# Redesigning a minibinder against a DUF695 domain-containing protein

Target sequence: MIELDFFFNLPNGDVMHFQLIQLSRAEPWTVLDHDQLLGRMTKESGEWKPLLGSSLSEALIQNIGLFIDQQEYQKLPNEIKLRWPKLVEEIIVKSDSEYMVICKPFVNFRSFEKLFEKFVPPMIKDEWEISFKVYNHDFGEDFTKKLSRKEDKTGYQPIEKW

Starting binder: LMILLAKLLYEAKNFFKKIKNIDDPKVYYLKYEARALYYKLRIFQYEYKQNGGKMSEEMEKEIKKYLKKLQKAMKKLKKKVEEVLQ

The two are predicted to dock like this:
């Protein structure tokens, strides 16, 4: 489940707030205003469209769709799950900079910590540091890594470009 | 069925509000799972209203299935919350 907060400025200076929910990657997005479900929308053939019976204006659909399309951190959980489909049970995006990772049973947790630290930084597209809190399946062990999109420094000194 | 659904959704929402400030990682995960089921059922309730208060036999089976799942998830969540607040 992905949850986003979308803020929309009206011409009169008012700010609207919408909660956006996608229960799974292939499902439509659900739009809520103060816990009232306004409608659902999906992207088909590169175009954002409402589902039948939605109360969403075309302007709102296009602005929400643009916002969703610009969310780089939505891609990172999927990339991590695809990299380790046998090791990662779930990833929860708590914010744009704070992630919670839950491992499957029978994971070598110390080995996974080393792999995670080495292979996750190249996957990060965001310009800011992301804090990952990683738990084993029973929450008996955890580690925290604060990672940024940076070149891997292990065992190699960059040569100054000619 | 829809009256029972409405009651369970109301109770779940109130419990999520009650535990908003609990900073336990397993409570957070169990709440996340329960909230996913809560929103799945909210979407079924919305679709029911959009269909003029009509529901197929397949949709009824799905609602009953997810209703049981939410009840189980809320039980697990409440139990862990009691442990944390002990």
């Amino acid at each position: 489940m992905i949850e986003l907060d979308f803020f929309f400025n009206l011409p009169n200076g008012d700010v609207m707030h919408f909660q956006l929910i996608q229960l799974s990657r292939a499902e439509p997005w659900t739009v809520l205003d103060h816990d009232q479900l306004l409608g659902r929308m999906t992207k088909e053939s590169g175009e954002w469209k409402p589902l039948l019976g939605s109360s969403l204006s075309e302007a709102l659909i296009q602005n929400i769709g643009l916002f969703i399309d610009q969310q780089e951190y939505q891609k990172l959980p999927n990339e991590i799950k695809l990299r380790w489909p046998k090791l990662v049970e779930e990833i929860i995006v708590k914010s744009d900079s704070e992630y919670m990772v839950i491992c499957k049973p029978f994971v070598n947790f110390r080995s996974f910590e080393k792999l995670f630290e080495k292979f996750v930084p190249p996957m990060i597209k965001d310009e800011w540091e992301i804090s990952f809190k990683v738990y084993n399946h029973d929450f008996g062990e955890d580690f925290t890594k604060k990672l940024s999109r940076k070149e891997d420094k292990t065992g190699y000194q960059p040569i100054e470009k000619w | 069925l829809m009256i029972l659904l409405a009651k369970l959704l109301y109770e779940a929402k109130n419990f999520f509000k009650k535990i908003k400030n609990i900073d336990d990682p397993k409570v957070y995960y169990l709440k996340y799972e329960a909230r996913a089921l809560y929103y799945k059922l909210r979407i079924f309730q919305y679709e029911y209203k959009q269909n003029g208060g009509k529901m197929s036999e397949e949709m009824e089976k799905e609602i009953k299935k997810y209703l049981k799942k939410l009840q189980k998830a809320m039980k697990k969540l409440k139990k862990k919350v009691e442990e944390v607040l002990q």

All structures here are models, so every effect on binding is a prediction rather than a measurement.

## Round 1: K40V and I43R

On the binder's second helix, Lys40 rested against the target's Leu23, and Ile43 against its Leu23, Thr30 and Arg40. Substituting valine and arginine made predicted binding much weaker.

Val40 still reached Leu23. Arg43 paired with target Glu27 but sat near the like-charged Arg40, and binder Arg42 lost its salt bridge to target Asp35. Repulsion may have contributed, though neither mutation was tested alone.

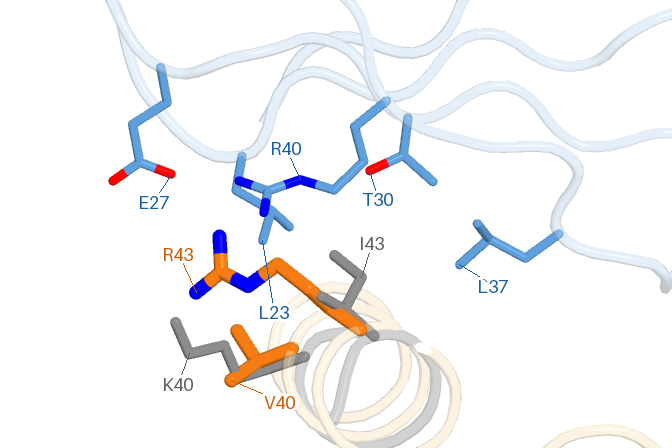
I43R and K40V near target Leu23, Glu27 and Arg40, with old side chains gray, new ones orange and target residues blue. In every panel, a dashed line is a polar contact in that particular model; the description keeps to bonds found in a majority of the models.

## Round 2: Y28D

Binder Tyr28, also on helix 2, lay across the target's strand residues Lys94 and Met100. With aspartate there, predicted binding weakened.

Asp28 gave up both for a salt bridge to target Lys133 and a hydrogen bond to Tyr135. These exposed polar contacts probably could not repay the loss of the ring's packing.

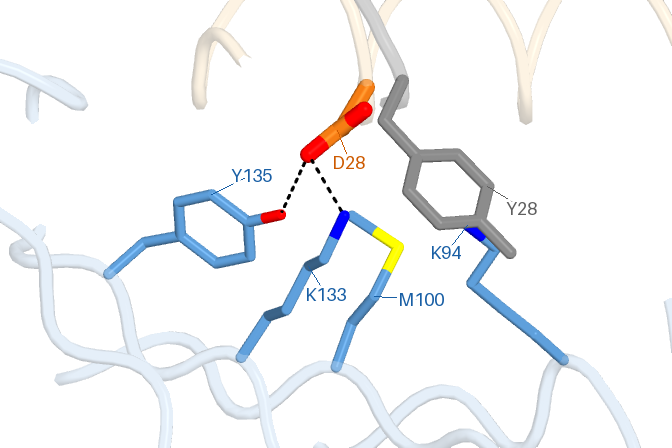
Y28D with target Lys94, Met100, Lys133 and Tyr135.

## Round 3: P25L

Early in helix 2, binder Pro25 nestled against the target's Tyr135 and Phe139. Leucine in its place gave far weaker predicted binding.

Leu25 kept both partners and added Met100, but binder Tyr29 lost touch with target Glu90. The larger, more flexible residue may have disturbed the seating of the helix.

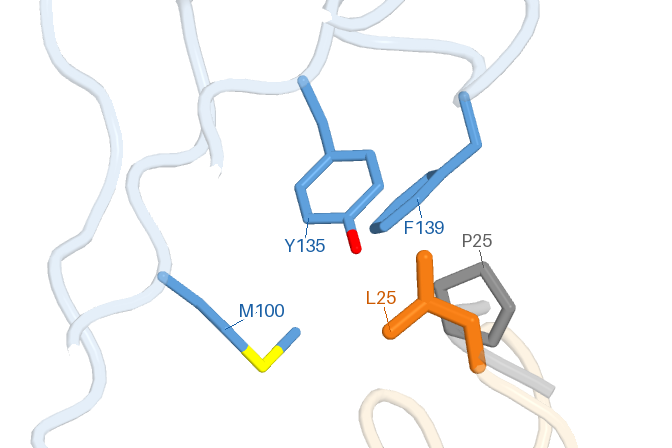
P25L with target Met100, Tyr135 and Phe139.

## Round 4: Y32L

Binder Tyr32, on helix 2, hydrogen-bonded to the backbone of target Met1 and leaned on Met1, Glu90 and Ile92. Predicted binding fell sharply when it became leucine.

Leu32 retained Met1 and Ile92 but had no hydroxyl to offer, and both it and Tyr29 lost Glu90. Hydrophobicity alone was apparently insufficient.

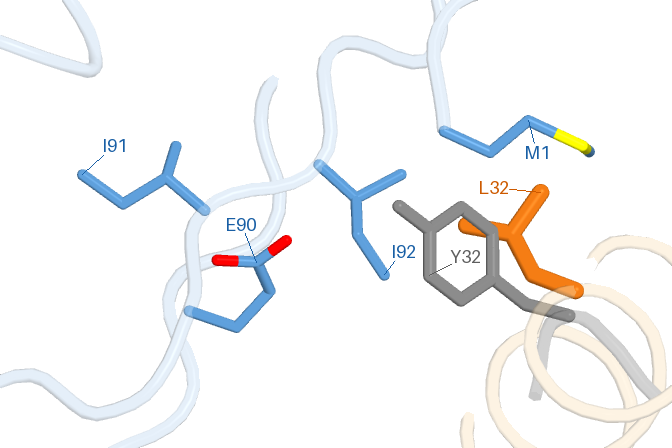
Y32L with target Met1, Glu90 and Ile92.

## Round 5: R35Y

One turn along, binder Arg35 formed a salt bridge with Glu3 on a target strand. The tyrosine variant was predicted to bind much more weakly.

Tyr35 merely lay against Met1, suggesting that a ring was poor compensation for the charge pair.

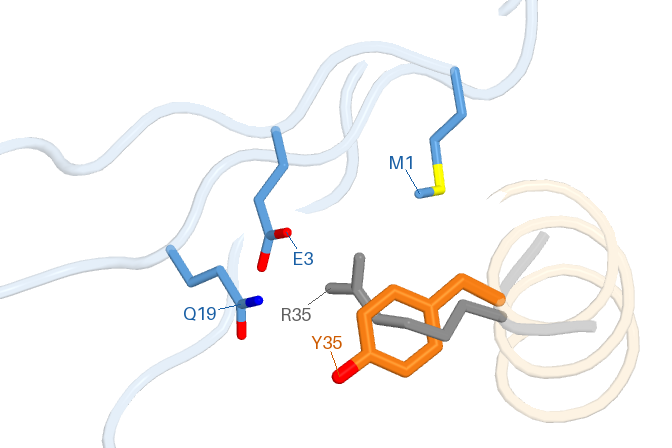
R35Y with target Met1, Glu3 and Gln19.

## Round 6: Y32M

Methionine replaced Tyr32, the binder's link to target Met1, Glu90 and Ile92. The result was weaker predicted binding.

Met32 touched only Ile92. It cost less than leucine, which the contacts do not explain, but both lacked tyrosine's backbone hydrogen bond.

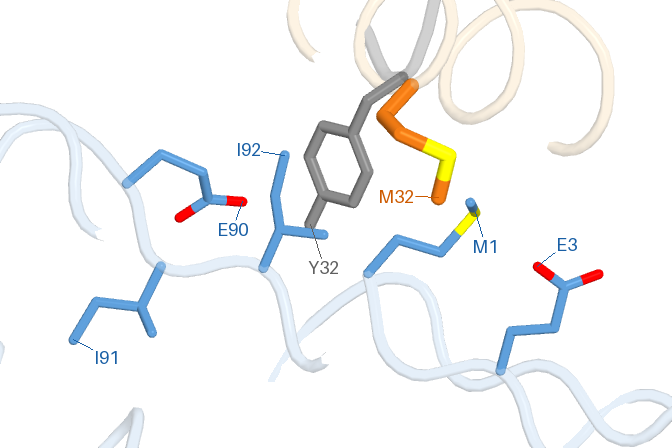
Y32M with target Met1, Glu90 and Ile92.

## Round 7: P25Y

Binder Pro25, beside the target's Tyr135 and Phe139, was changed to tyrosine. Predicted binding became far weaker.

The models settled on no reliable arrangement, so new contacts could not be assigned. Together with leucine, this suggested a preference for compact, rigid proline.

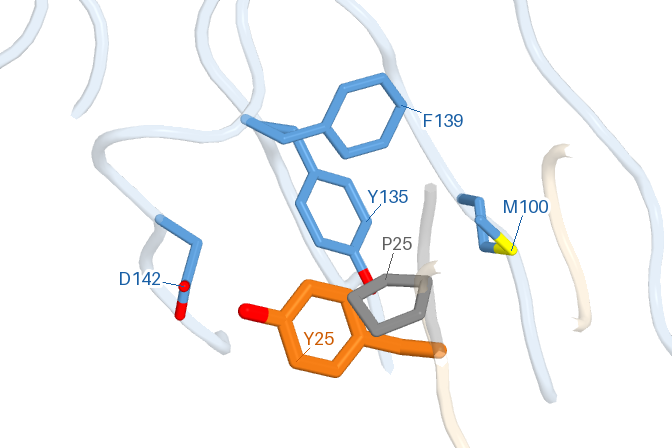
P25Y with target Met100, Tyr135 and Phe139.

## Round 8: R35Q

Glutamine took the place of binder Arg35, the partner of target Glu3. This weakened predicted binding.

Gln35 only grazed Met1. Both neutral replacements had now forfeited the salt bridge, pointing to positive charge as the useful feature.

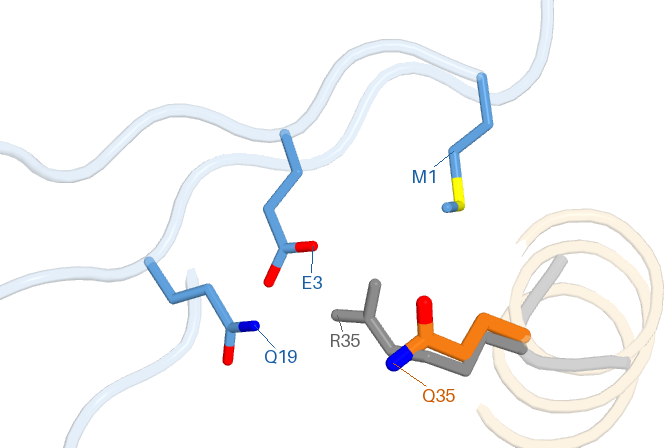
R35Q with target Met1, Glu3 and Gln19.

## Round 9: Y32R and Y46V

Binder Tyr32 lay against target Met1, Glu90 and Ile92, while Tyr46, late in helix 2, touched Leu37 and hydrogen-bonded to the Gly53 backbone. With arginine and valine in their places, predicted binding was much weaker.

The binder's placement was too uncertain to interpret. Losing Tyr32 had been costly before, so the effect of Val46 remained unknown.

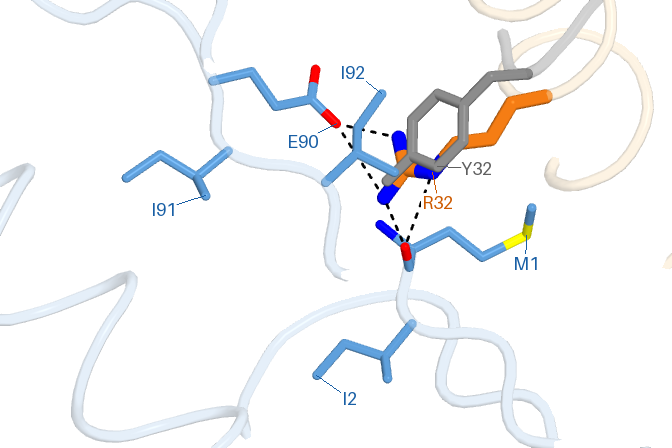
Y32R with target Met1, Glu90 and Ile92.

## Round 10: K13M

On helix 1, binder Lys13 made a salt bridge to the target's loop residue Asp35. Methionine left predicted binding essentially unchanged, and the starting design remained the incumbent.

Met13 just brushed Asp35, so this salt bridge seemed to contribute little.

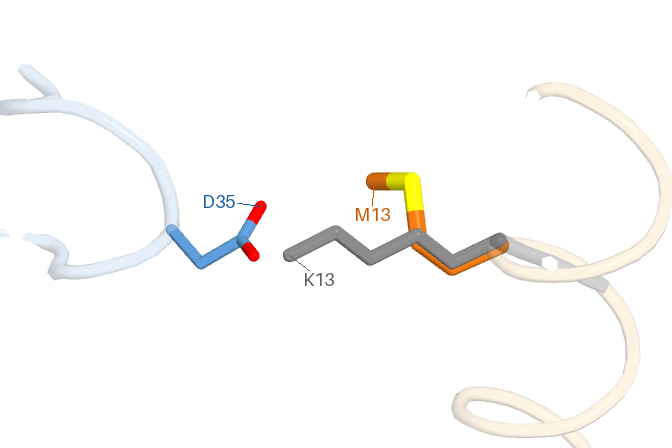
K13M with target Asp35.

## Round 11: R42L

From helix 2, binder Arg42 engaged target Asp35 through a salt bridge and a backbone hydrogen bond. Leucine gave stronger predicted binding, and this design became the incumbent.

Leu42 made only light contact with the target's Leu32 and Leu37, while binder Tyr39 gained contact with Met1. A nonpolar residue plausibly suited those leucines better than a charge, which is costly to strip of water.

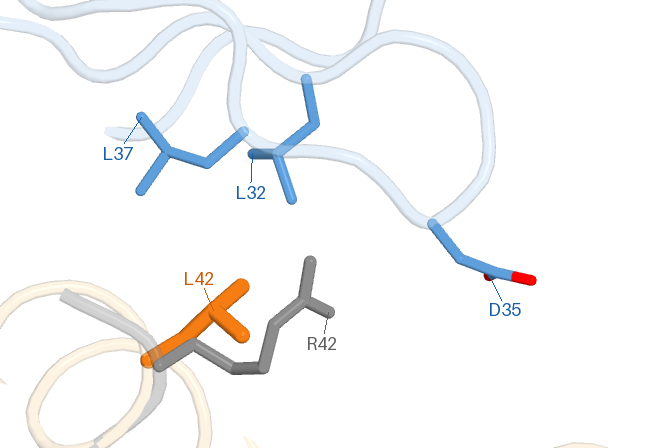
R42L with target Leu32, Asp35 and Leu37.

## Round 12: K26L and Y46W

Binder Lys26, early in helix 2, touched target Phe139, and Tyr46 met Leu37 and the Gly53 backbone. Changing them to leucine and tryptophan strengthened predicted binding, and both joined Leu42 in the new incumbent.

Leu26 stayed against Phe139. Trp46 lost the hydrogen bond but spread over Leu37, Gly39, Arg40 and Gly53, where the glycines leave room for a broad ring. Either mutation, or both, could have supplied the gain.

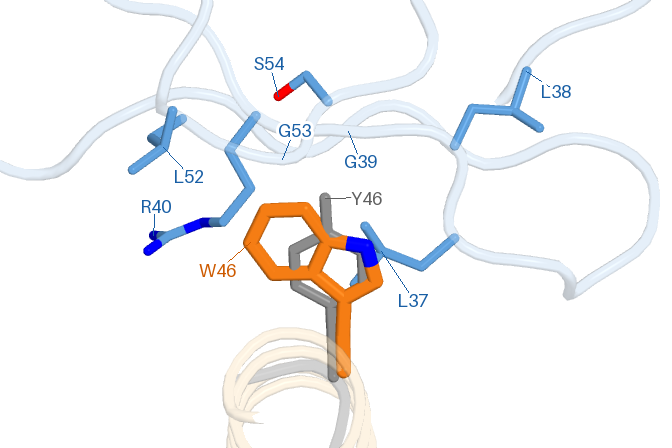
Y46W with target Leu37, Gly39, Arg40 and Gly53.

## Round 13: Y29K and Y39W

On the incumbent's helix 2, Tyr29 contacted target Glu90, Ile102 and Phe139, while Tyr39 covered Met1, Ile21 and Leu32 and hydrogen-bonded to Glu3. Predicted binding was weaker with lysine and tryptophan at these positions.

Lys29 exchanged Glu90 for Ile92, Trp39 lost Met1, and binder Glu33 came close to the like-charged Glu90. Any of these changes might have mattered.

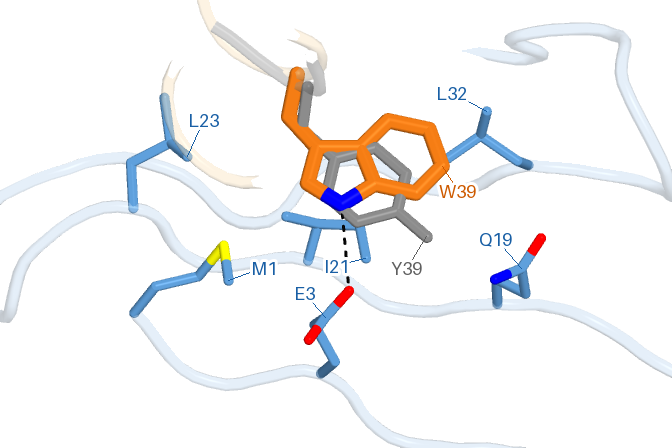
Y39W with target Met1, Glu3, Ile21 and Leu32.

## Round 14: Y32D

Binder Tyr32, still bonded to the target's Met1 backbone and touching Glu90 and Ile92, became aspartate. Predicted binding dropped steeply.

Asp32 reached only Ile92, while binder Tyr29 and Tyr39 lost target Glu90 and Leu32, respectively. Beyond removing the ring and hydrogen bond, a negative charge probably fitted poorly near Glu90.

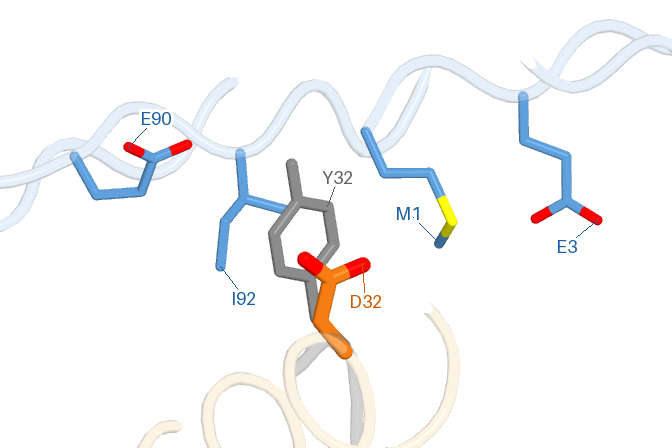
Y32D with target Met1, Glu3, Glu90 and Ile92.

## Round 15: K13R

In the incumbent, Lys13 rested against target Asp35 without a salt bridge. Arginine made no appreciable difference to predicted binding and was not kept.

Arg13 made the same contact, consistent with a tolerant position.

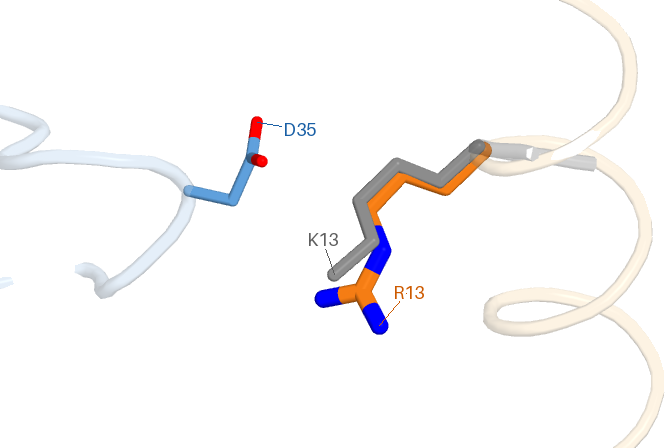
K13R with target Asp35.

## Round 16: K13R and E83K

Binder Lys13, beside target Asp35, again became arginine, and Glu83, on helix 3 without lasting target contact, became lysine. Predicted binding held about level, so the incumbent stayed.

Lys83 found no steady partner. Arg13 now formed a salt bridge with Asp35, to no evident benefit.

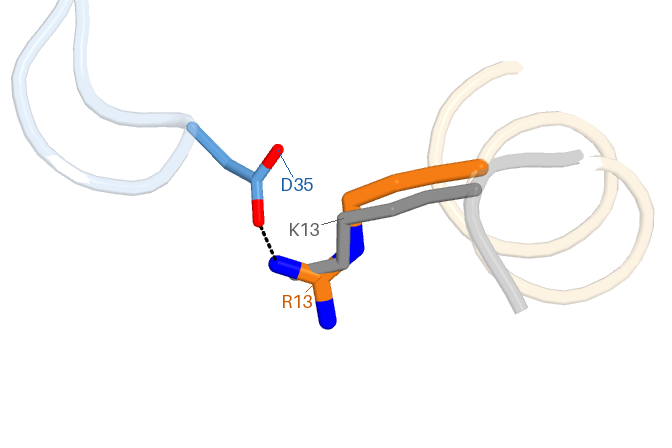
K13R with target Asp35, from the double mutant.

## Round 17: K78M

Binder Lys78, on helix 3, had no consistent contact with the target. With methionine, predicted binding was about the same, and the mutation was dropped.

Met78 likewise stayed clear of the interface. A salt bridge appeared between binder Lys40 and target Glu27 but brought no apparent gain.

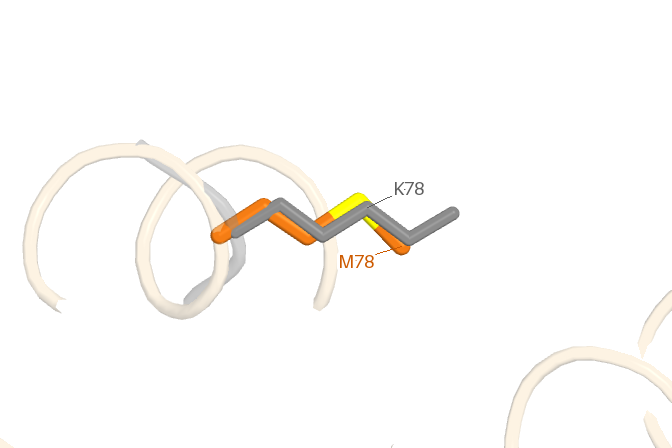
K78M, with no target residue close enough to draw.

## Round 18: Y28W and L42K

Binder Tyr28 lay on target Ile92, Lys94 and Met100, and Leu42 on Leu32. Introducing tryptophan and lysine led to weaker predicted binding.

Trp28 kept the same partners. Lys42 left Leu32 for Asp35, restoring the salt bridge and backbone hydrogen bond that arginine had made, and binder Tyr29 lost target Glu90. This fitted a nonpolar preference at 42, although Trp28 may have shared the blame.

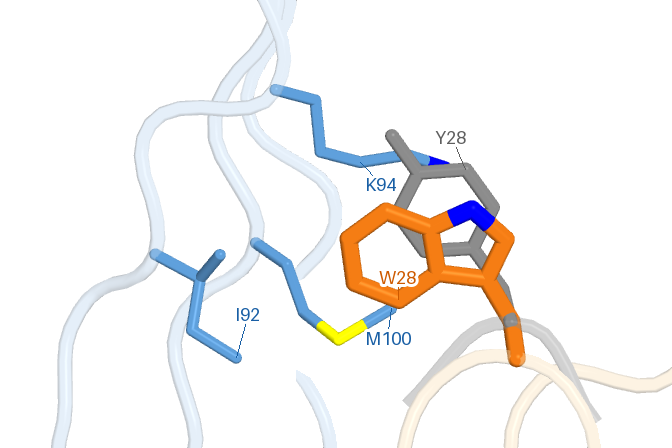
Y28W with target Ile92, Lys94 and Met100.

## What the target wants from a binder

The best design carried K26L, R42L and Y46W. It had a confidently modeled interface and far stronger predicted binding than the start.

Final binder: LMILLAKLLYEAKNFFKKIKNIDDPLVYYLKYEARALYYKLLIFQWEYKQNGGKMSEEMEKEIKKYLKKLQKAMKKLKKKVEEVLQ

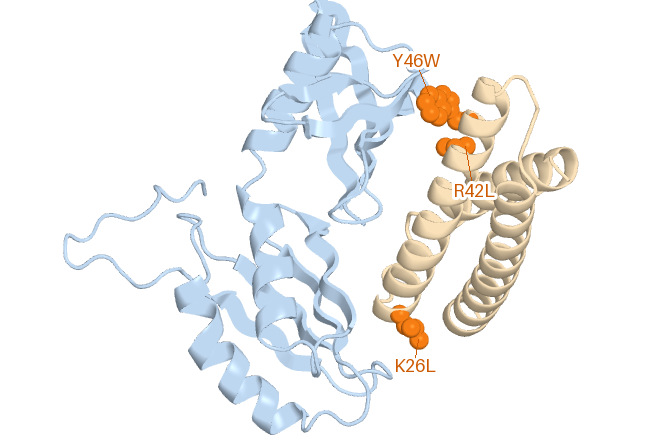
The final complex, with the target pale blue, the binder pale orange and side chains that differ from the start as orange spheres.

The predictions favor an interface carried by one aromatic-rich face of helix 2. They call for proline at 25 against target Tyr135 and Phe139, tyrosine at 32 to cover Met1, Glu90 and Ile92 and bond to the Met1 backbone, and arginine at 35 opposite Glu3. Position 28 appears to need a ring over Lys94 and Met100, and 42 does better with leucine beside Leu32.

Leu26 and Trp46 are favored as a pair. Tyr29, Tyr39, Lys40 and Ile43 are worth retaining, though they too were changed only in pairs. Positions 13, 78 and 83 seem tolerant.

The models argue against bulk at 25, replacing Tyr32, neutralizing Arg35, aspartate at 28 and probably positive charge at 42 or 43. Apart from the pairing with Glu3, the salt bridges probed here offered little predicted benefit, and well-fitted nonpolar surface looks the better investment.